Researcher: The target is the bacterial response regulator PleD, or a domain of it: MIDVDRFKEINDRYGHVAGDAVLASTSQCLQLQVRSYDRLYRYGGEEFLLCMPNTGIDAALEIAERLRIAVAAQQIRSGDSDPHLQITASFGIAALDGERPVEESIDRVDKAMYQAKTAGRNRVEVIT

The starting binder is a nanobody: QVQLVETGGGLVQAGGSLRLSCVASGGSISNYVVGWFRQAPGKERDFVAGIGPSGGTTYYQDSVKGRFTISRDNAKNTVYLQMNSLKPEDTAVYYCKAVEAPDGYELYGDEVWGRGTLVTVSS

Predicted starting complex, target first:
Amino acid sequence: MIDVDRFKEINDRYGHVAGDAVLASTSQCLQLQVRSYDRLYRYGGEEFLLCMPNTGIDAALEIAERLRIAVAAQQIRSGDSDPHLQITASFGIAALDGERPVEESIDRVDKAMYQAKTAGRNRVEVIT
Amino acid sequence: QVQLVETGGGLVQAGGSLRLSCVASGGSISNYVVGWFRQAPGKERDFVAGIGPSGGTTYYQDSVKGRFTISRDNAKNTVYLQMNSLKPEDTAVYYCKAVEAPDGYELYGDEVWGRGTLVTVSS
Repeated sequence: MIDVDRFKEINDRYGHVAGDAVLASTSQCLQLQVRSYDRLYRYGGEEFLLCMPNTGIDAALEIAERLRIAVAAQQIRSGDSDPHLQITASFGIAALDGERPVEESIDRVDKAMYQAKTAGRNRVEVIT
Repeated sequence: QVQLVETGGGLVQAGGSLRLSCVASGGSISNYVVGWFRQAPGKERDFVAGIGPSGGTTYYQDSVKGRFTISRDNAKNTVYLQMNSLKPEDTAVYYCKAVEAPDGYELYGDEVWGRGTLVTVSS
């Protein structure tokens, strides 16, 4: 689970056009960095779900850390050519357990995401 | 359907410059996110630079910031990588990758890779 940090503040401060630019740029940044076997979904307004098949937790953590750095490195234009917006995202990771309902894995990833946000944002958290 | 061909690679001395071109055919790349990647011998393929569909958003690996510039000309269906102040560690096969911008709930589209172009930087 991937959630854009402080997205409401971006909309409140810079307007919805800037917020839409942040979401579009972030989805494009993520798409460019993921592998061909990965599945990226828009899960909510500022949330993305990334499914990484045949990927262990250690590899998933490495990939998520690369994505976190790439999101933070974006230079997003918010109207004119003056200061670009810079944003971060928080990441929650959980493994899929083929013996449990997928809803339990989603609940674990939501908890990992909540931990990332409460621990200061712009970080990757995992629940095993 | 879209096919990508990289050109502009070659041998250059350290401190020199090269401009790589990623030319698309079989369709427009105006709605595509495009990136340059490179693979040095014995290493994994690494991200270098990326550019959004309008060209308003760019992304650079830290090691190339200030030296490399990515740009696009959608009328020519081409993405460029201007490489300045080249170093021997920039020696690699450079690949361009294009991914169609998402338009729905699933945020993936067909991804396309070029065949690569070799850049060799001699000291």

Where do they meet?

Modeller: Structures and binding changes alike are computed, not measured, and reflect how each variant's predicted interface is rated. Numbering is sequential along each chain, with no antibody scheme. The nanobody's CDR1 and CDR2 face the target helix bearing Gln28, Gln31 and Leu32, with CDR2 also reaching target Gln74. CDR3 runs along the target strand from Arg39 to Arg42. Each variant is compared with the template, the best design so far.

Researcher: Would the nanobody bind better or worse after V34D+E111N?

Modeller: Worse, in the prediction. In the template, binder Val34 grazes target Leu32 and binder Glu111 rests against target Ser36. The variant cannot be placed reliably, so its contacts are unknown. Putting a charge in place of a hydrophobic valine may be costly, but the swaps can't be separated.

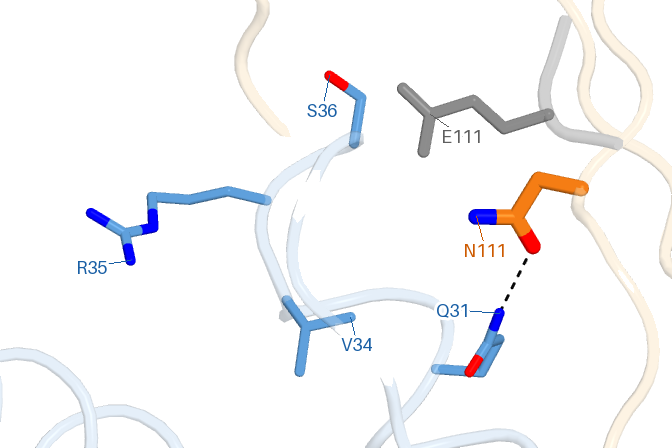
E111N near target Gln31, Val34, Arg35 and Ser36, with the old side chain gray, the new one orange and target residues blue. These views use one predicted model apiece and draw its polar contacts as dashes; the text goes by what most predictions agree on, which may be fewer bonds.

Researcher: True or false: G50R would outperform the template.

Modeller: False, it is predicted to underperform. Gly50 in CDR2 just brushes target Leu32, and with arginine there, no dependable binding mode emerges. A long, charged side chain probably fits poorly so close to that leucine.

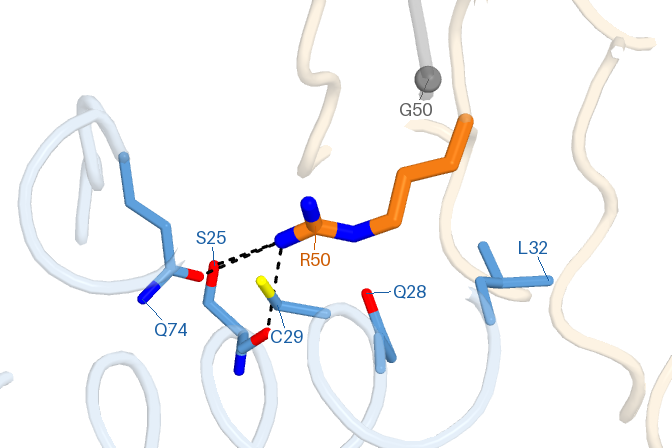
G50R beside target Gln28, Cys29 and Leu32.

Researcher: Is the G104S version a better binder?

Modeller: No, they're predicted to be on par. Gly104 in CDR3 only skims target Arg42, and serine makes no consistent contact, so little seems at stake. The starting design remains the template.

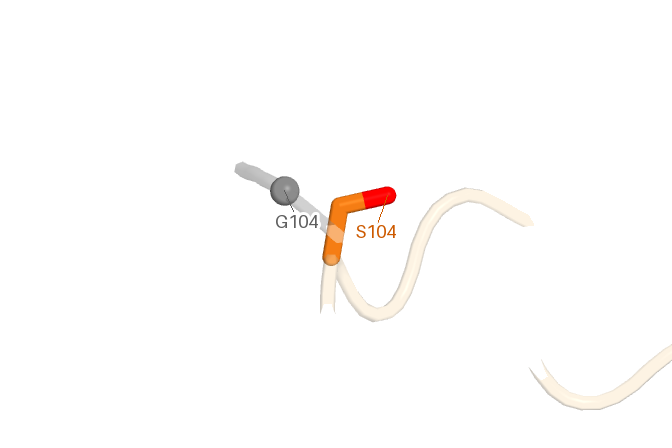
G104S, with no target residue close enough to draw.

Researcher: How does Y59D+K97R change binding?

Modeller: It erodes predicted binding. Binder Tyr59 hydrogen-bonds to the backbone of target Ser25 and lies against Cys29 and Gln74, while binder Lys97 bonds to the backbone of target Leu32 and Val34. The variant's placement is uncertain. Aspartate lacks the ring's bulk and arginine may not fit where lysine does, so either could be responsible.

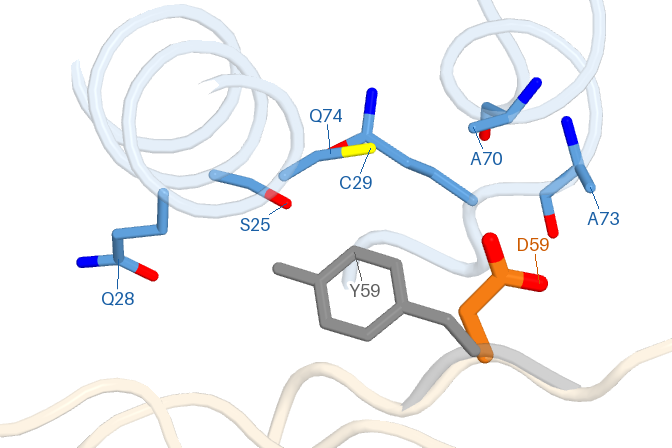
Y59D laid onto the template's pose, near target Ser25, Cys29 and Gln74.

Researcher: Better or worse after Y108R+E111D?

Modeller: Neither, it should be similar. Binder Tyr108 leans on target Arg39, and Arg108 puts a like charge beside it. Asp111 keeps the contact with target Ser36, while binder Val99 and Pro102 lose touch with target Gln31. The contacts don't explain why this costs nothing, and neither swap is kept.

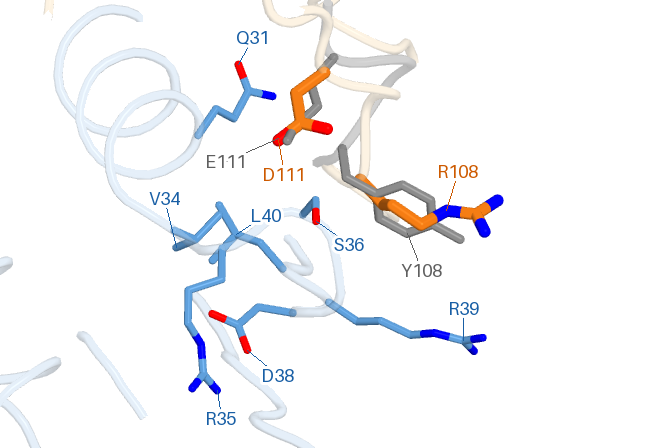
Y108R+E111D with target Ser36, Asp38 and Arg39.

Researcher: True or false: P53Q would outperform the template.

Modeller: True, according to the prediction. Pro53 in CDR2 simply sits against target Gln28, whereas Gln53 hydrogen-bonds to it through its own backbone. Proline has no backbone NH and restricts a loop's shape, so removing it plausibly allows that bond. Binder Tyr105 and Tyr108 also gain contact with target Arg42 and Tyr41, respectively. P53Q joins the template.

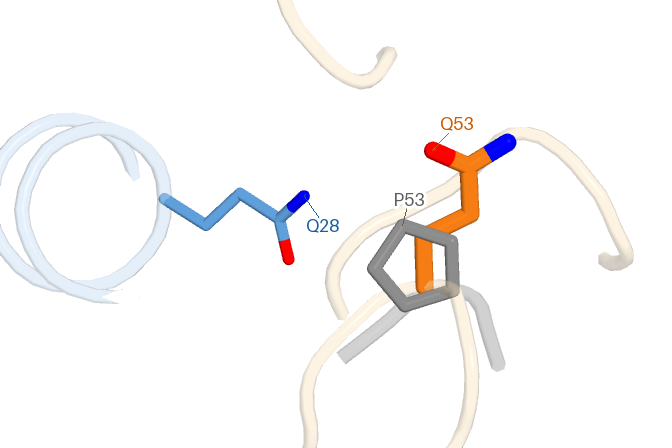
P53Q next to target Gln28.

Researcher: Does G35L+G56D make a better binder?

Modeller: No, a far poorer one is predicted. Binder Gly35 lightly touches target Leu32, and binder Gly56 forms a main-chain hydrogen bond with target Arg77. No trustworthy arrangement is found for the variant. Leucine may crowd the interface, or aspartate may disturb CDR2.

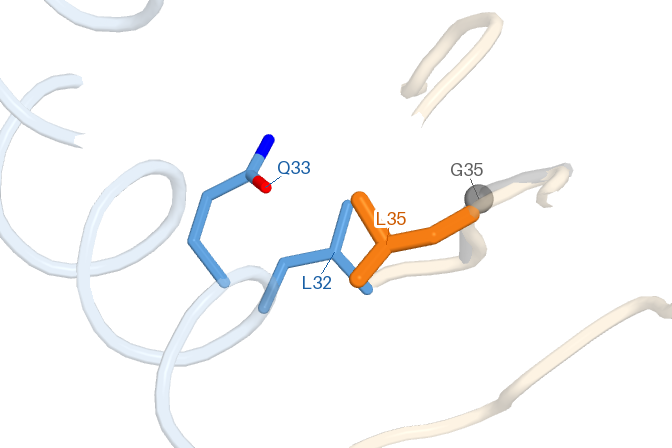
G35L laid onto the template's pose, beside target Leu32 and Gln33.

Researcher: What does Y105E do to binding?

Modeller: It leaves predicted binding as is. Glu105 in CDR3 loses the tyrosine's side-chain contact with target Arg42 but keeps the backbone hydrogen bond to it. No salt bridge appears, despite the opposite charges. The backbone seems to be what counts here, and the template keeps tyrosine.

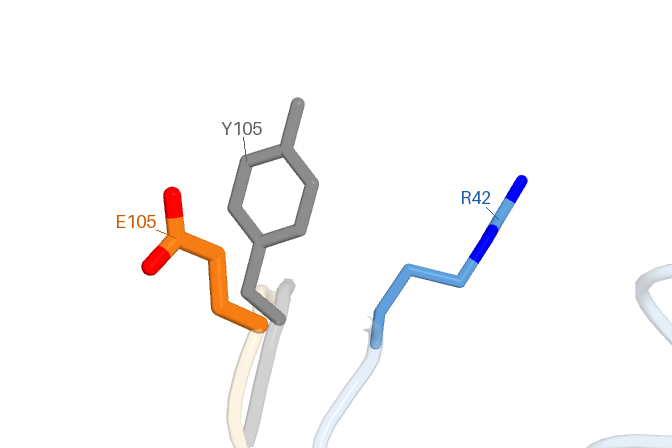
Y105E beside target Arg42.

Researcher: Would G56E+T58Q bind better or worse?

Modeller: Neither, it is expected to be similar, so the template stands. Binder Glu56 loses glycine's backbone bond to target Arg77 and only grazes that residue and Gln75. Binder Gln58 keeps threonine's backbone bond to target Gln75, which needs no particular side chain. An acid at 56 can apparently be tolerated, which casts some suspicion on G35L in the earlier pair.

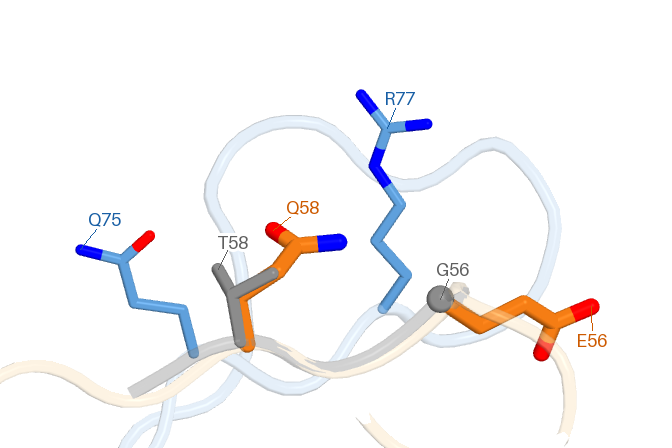
G56E+T58Q along target Gln75 and Arg77.

Researcher: True or false: Y108S would outperform the template.

Modeller: False, the two are predicted to tie, and tyrosine stays. Binder Tyr108 lies against target Arg39 and Tyr41. Serine gives up Tyr41, keeps Arg39 and hydrogen-bonds to the backbone of target Asp38 and Leu40. Next door, binder Leu107 gains a backbone bond to target Gln31 but loses contact with Arg42. New polar bonds may offset the lost surface.

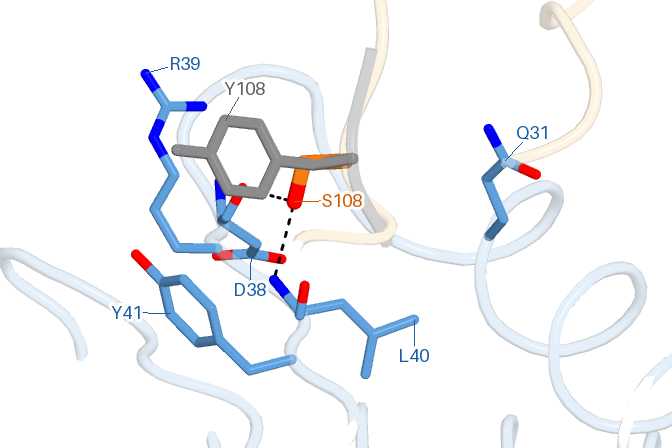
Y108S among target Asp38, Arg39, Leu40 and Tyr41.

Researcher: Is the G35R+G52Y version a better binder?

Modeller: No, it is predicted to be much poorer. Binder Gly35 and Gly52 just reach target Leu32 and Gln28, respectively, and the variant has no convincing placement. A glycine with little contact may still matter by leaving room for the target helix, and either large replacement could take that room away.

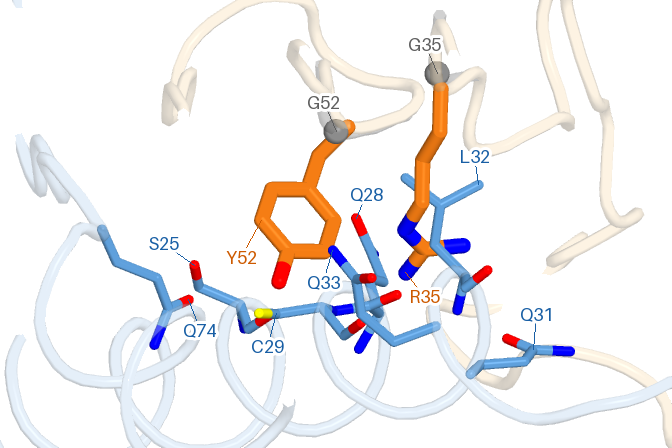
G35R+G52Y laid onto the template's pose, near target Gln28, Leu32 and Gln33.

Researcher: Briefly, how does G56R+T57S change binding?

Modeller: It boosts predicted binding. Binder Arg56 keeps glycine's backbone bond to target Arg77, settles against Arg77 and Gly79, and forms a salt bridge with target Asp80. Binder Ser57 retains threonine's hydrogen bond to target Ser25, with less close contact to Ser25 and Ile76. Arginine's reach and charge suit this loop and offer a likely explanation, though neither swap appears alone. Both enter the template.

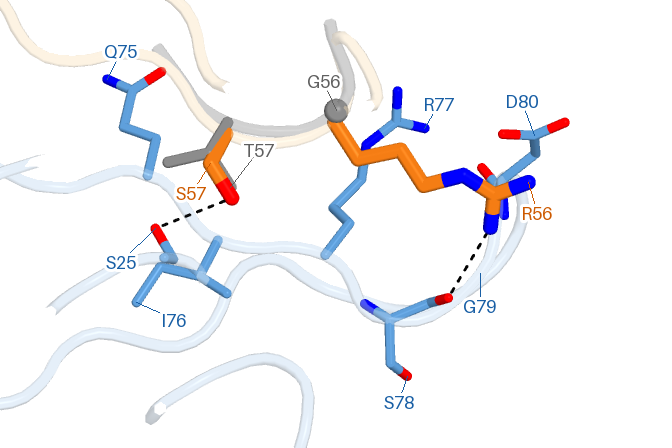
G56R+T57S with target Ser25, Arg77, Gly79 and Asp80.

Researcher: Better or worse after V33T+E111D?

Modeller: Worse, the prediction suggests. Binder Thr33 touches target Gln28 and Leu32 as valine does, but brings a hydroxyl to a partly hydrophobic spot. The shorter Asp111 hardly reaches target Ser36. Binder Glu100 loses its backbone bond to target Gln31 while Leu107 gains a bond and close contact there, and binder Tyr108 leaves target Tyr41. E111D was part of an earlier tie, which hints at V33T without isolating it.

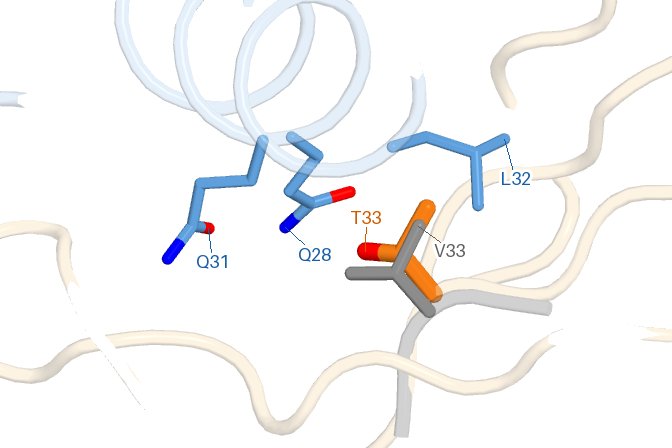
V33T against target Gln28, Gln31 and Leu32.

Researcher: True or false: Y105K would outperform the template.

Modeller: False, a tie is predicted. Like glutamate, binder Lys105 keeps the backbone bond to target Arg42 and loses the ring's contact. With both charges tolerated, this side chain appears to matter little. The template is unchanged.

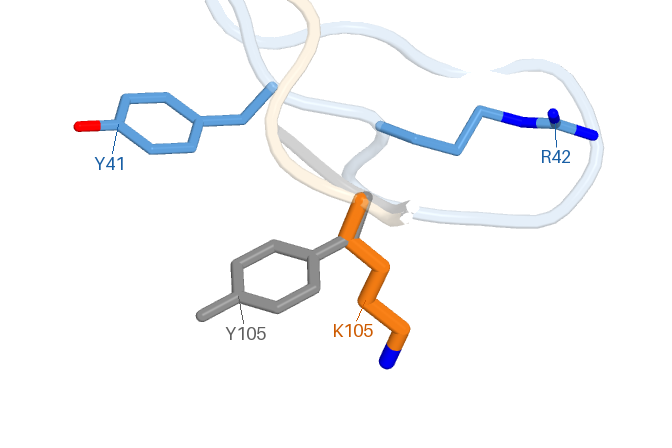
Y105K near target Tyr41 and Arg42.

Researcher: Does G52T+Y59D give a better binder?

Modeller: No, its predicted binding is far weaker. Binder Gly52 skims target Gln28, and Tyr59 now lies against target Cys29, Leu32 and Gln74. The variant's position on the target is unresolved. Threonine may crowd the helix, and aspartate seems ill suited to a largely hydrophobic patch. Both Y59D variants fall behind, but each has a second swap.

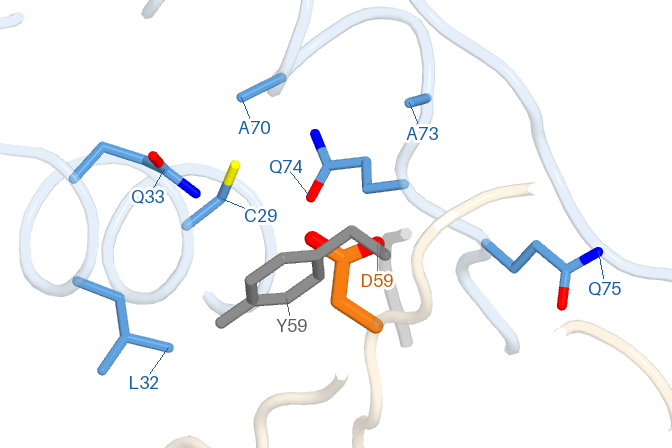
Y59D near target Cys29, Leu32 and Gln74.

Researcher: How does Y59I+E111Q change binding?

Modeller: It boosts binding in the prediction. Binder Ile59 keeps target Cys29 and Gln74 and trades Leu32 for Ala73, a reasonable setting for a compact hydrophobic side chain. Binder Gln111 still meets target Ser36 and adds a hydrogen bond to the backbone of target Val34. Its amide can donate to a carbonyl, which charged glutamate cannot.

Elsewhere, binder Gln53 adds a side-chain bond and close contact with target Gln28. Binder Lys97 gains a bond to the target's Val34 backbone but no longer presses against Leu32, and binder Glu100 and Pro102 let go of target Gln31. The credit can't be divided, and both swaps join the template.

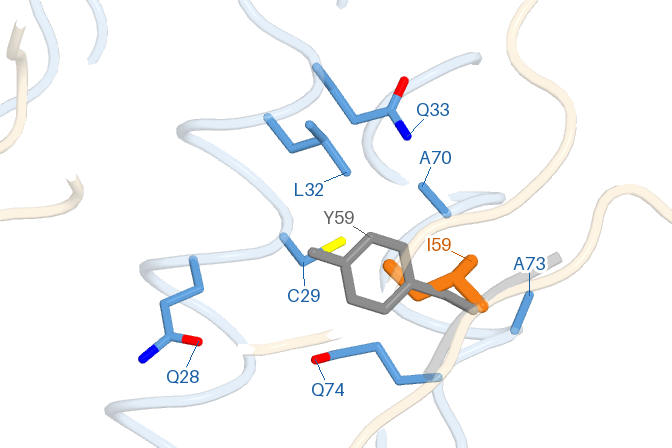
Y59I among target Cys29, Leu32, Ala73 and Gln74.

Researcher: Would it bind better or worse after G55N+L107Q?

Modeller: Far worse, as modelled. Binder Leu107 nestles among target Gln31, Leu40, Tyr41, Arg42 and Phe48. Glutamine keeps the backbone bond to Leu40, and touches and hydrogen-bonds to Gln31, but loses the other side-chain contacts. Binder Asn55 brushes target Arg77, where glycine has no steady contact, and binder Thr58 and Tyr60 gain contacts with target Gln75. Losing leucine's hydrophobic fit is the likeliest cause, although G55N may contribute.

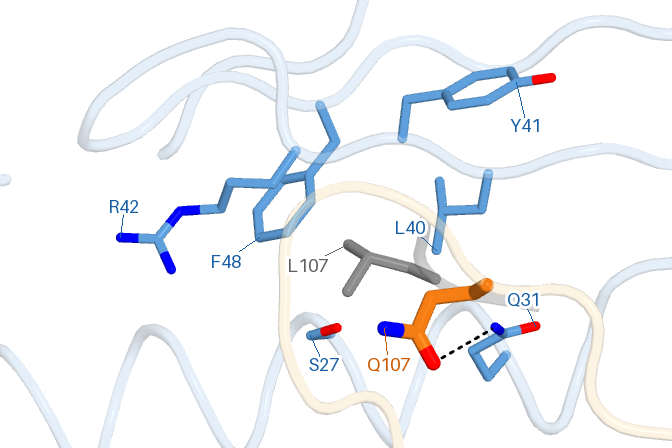
L107Q with target Gln31, Leu40, Tyr41, Arg42 and Phe48.

Researcher: True or false: G35D+R56S would outperform the template.

Modeller: False, it is predicted to underperform badly, with no reliable placement. Serine cannot reproduce binder Arg56's salt bridge to target Asp80, and is probably too short for its bond to the Ser78 backbone. Aspartate at binder position 35 puts bulk and charge near target Leu32. Earlier templates manage with glycine at 56, so G35D is suspect, though not isolated.

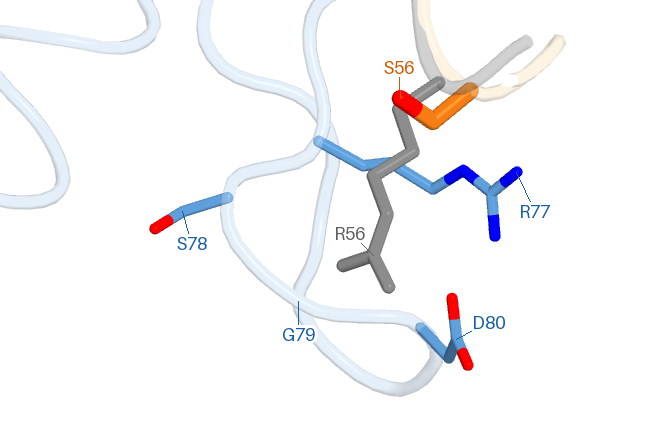
R56S laid onto the template's pose, beside target Arg77, Ser78, Gly79 and Asp80.

Researcher: Which design is best overall?

Modeller: The one carrying P53Q+G56R+T57S+Y59I+E111Q: QVQLVETGGGLVQAGGSLRLSCVASGGSISNYVVGWFRQAPGKERDFVAGIGQSGRSTIYQDSVKGRFTISRDNAKNTVYLQMNSLKPEDTAVYYCKAVEAPDGYELYGDQVWGRGTLVTVSS

It is predicted to bind far better than the start, with moderate confidence in the interface.

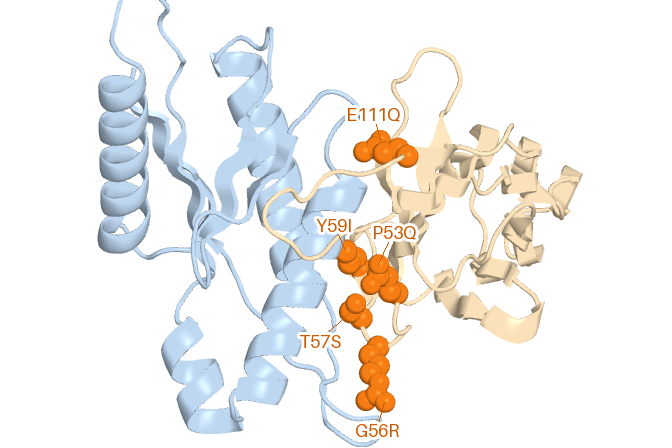
The final complex, with the target pale blue, the binder pale orange and the changed side chains as orange spheres.

Researcher: So what does this target want from a binder?

Modeller: The predictions favor hydrophobic side chains at three binder positions: Leu107 against target Leu40, Tyr41 and Phe48, Val33 against Leu32, and Ile59 against Cys29 and Ala73. Around these they favor polar partners: Gln53 for target Gln28, Arg56 for Asp80, a hydroxyl at 57 for Ser25, and Lys97 and Gln111 for the backbone around target Val34. Of these choices, only Gln53 is supported by a single swap.

Binder positions 58 and 105 bond through their backbones and tolerate other side chains, and 104 and 108 also allow some change. The predictions argue against enlarging Gly35, Gly50 or Gly52 near the target helix, and against polar or charged replacements at 33, 59 and 107. Apart from G50R, those warnings rest on paired swaps.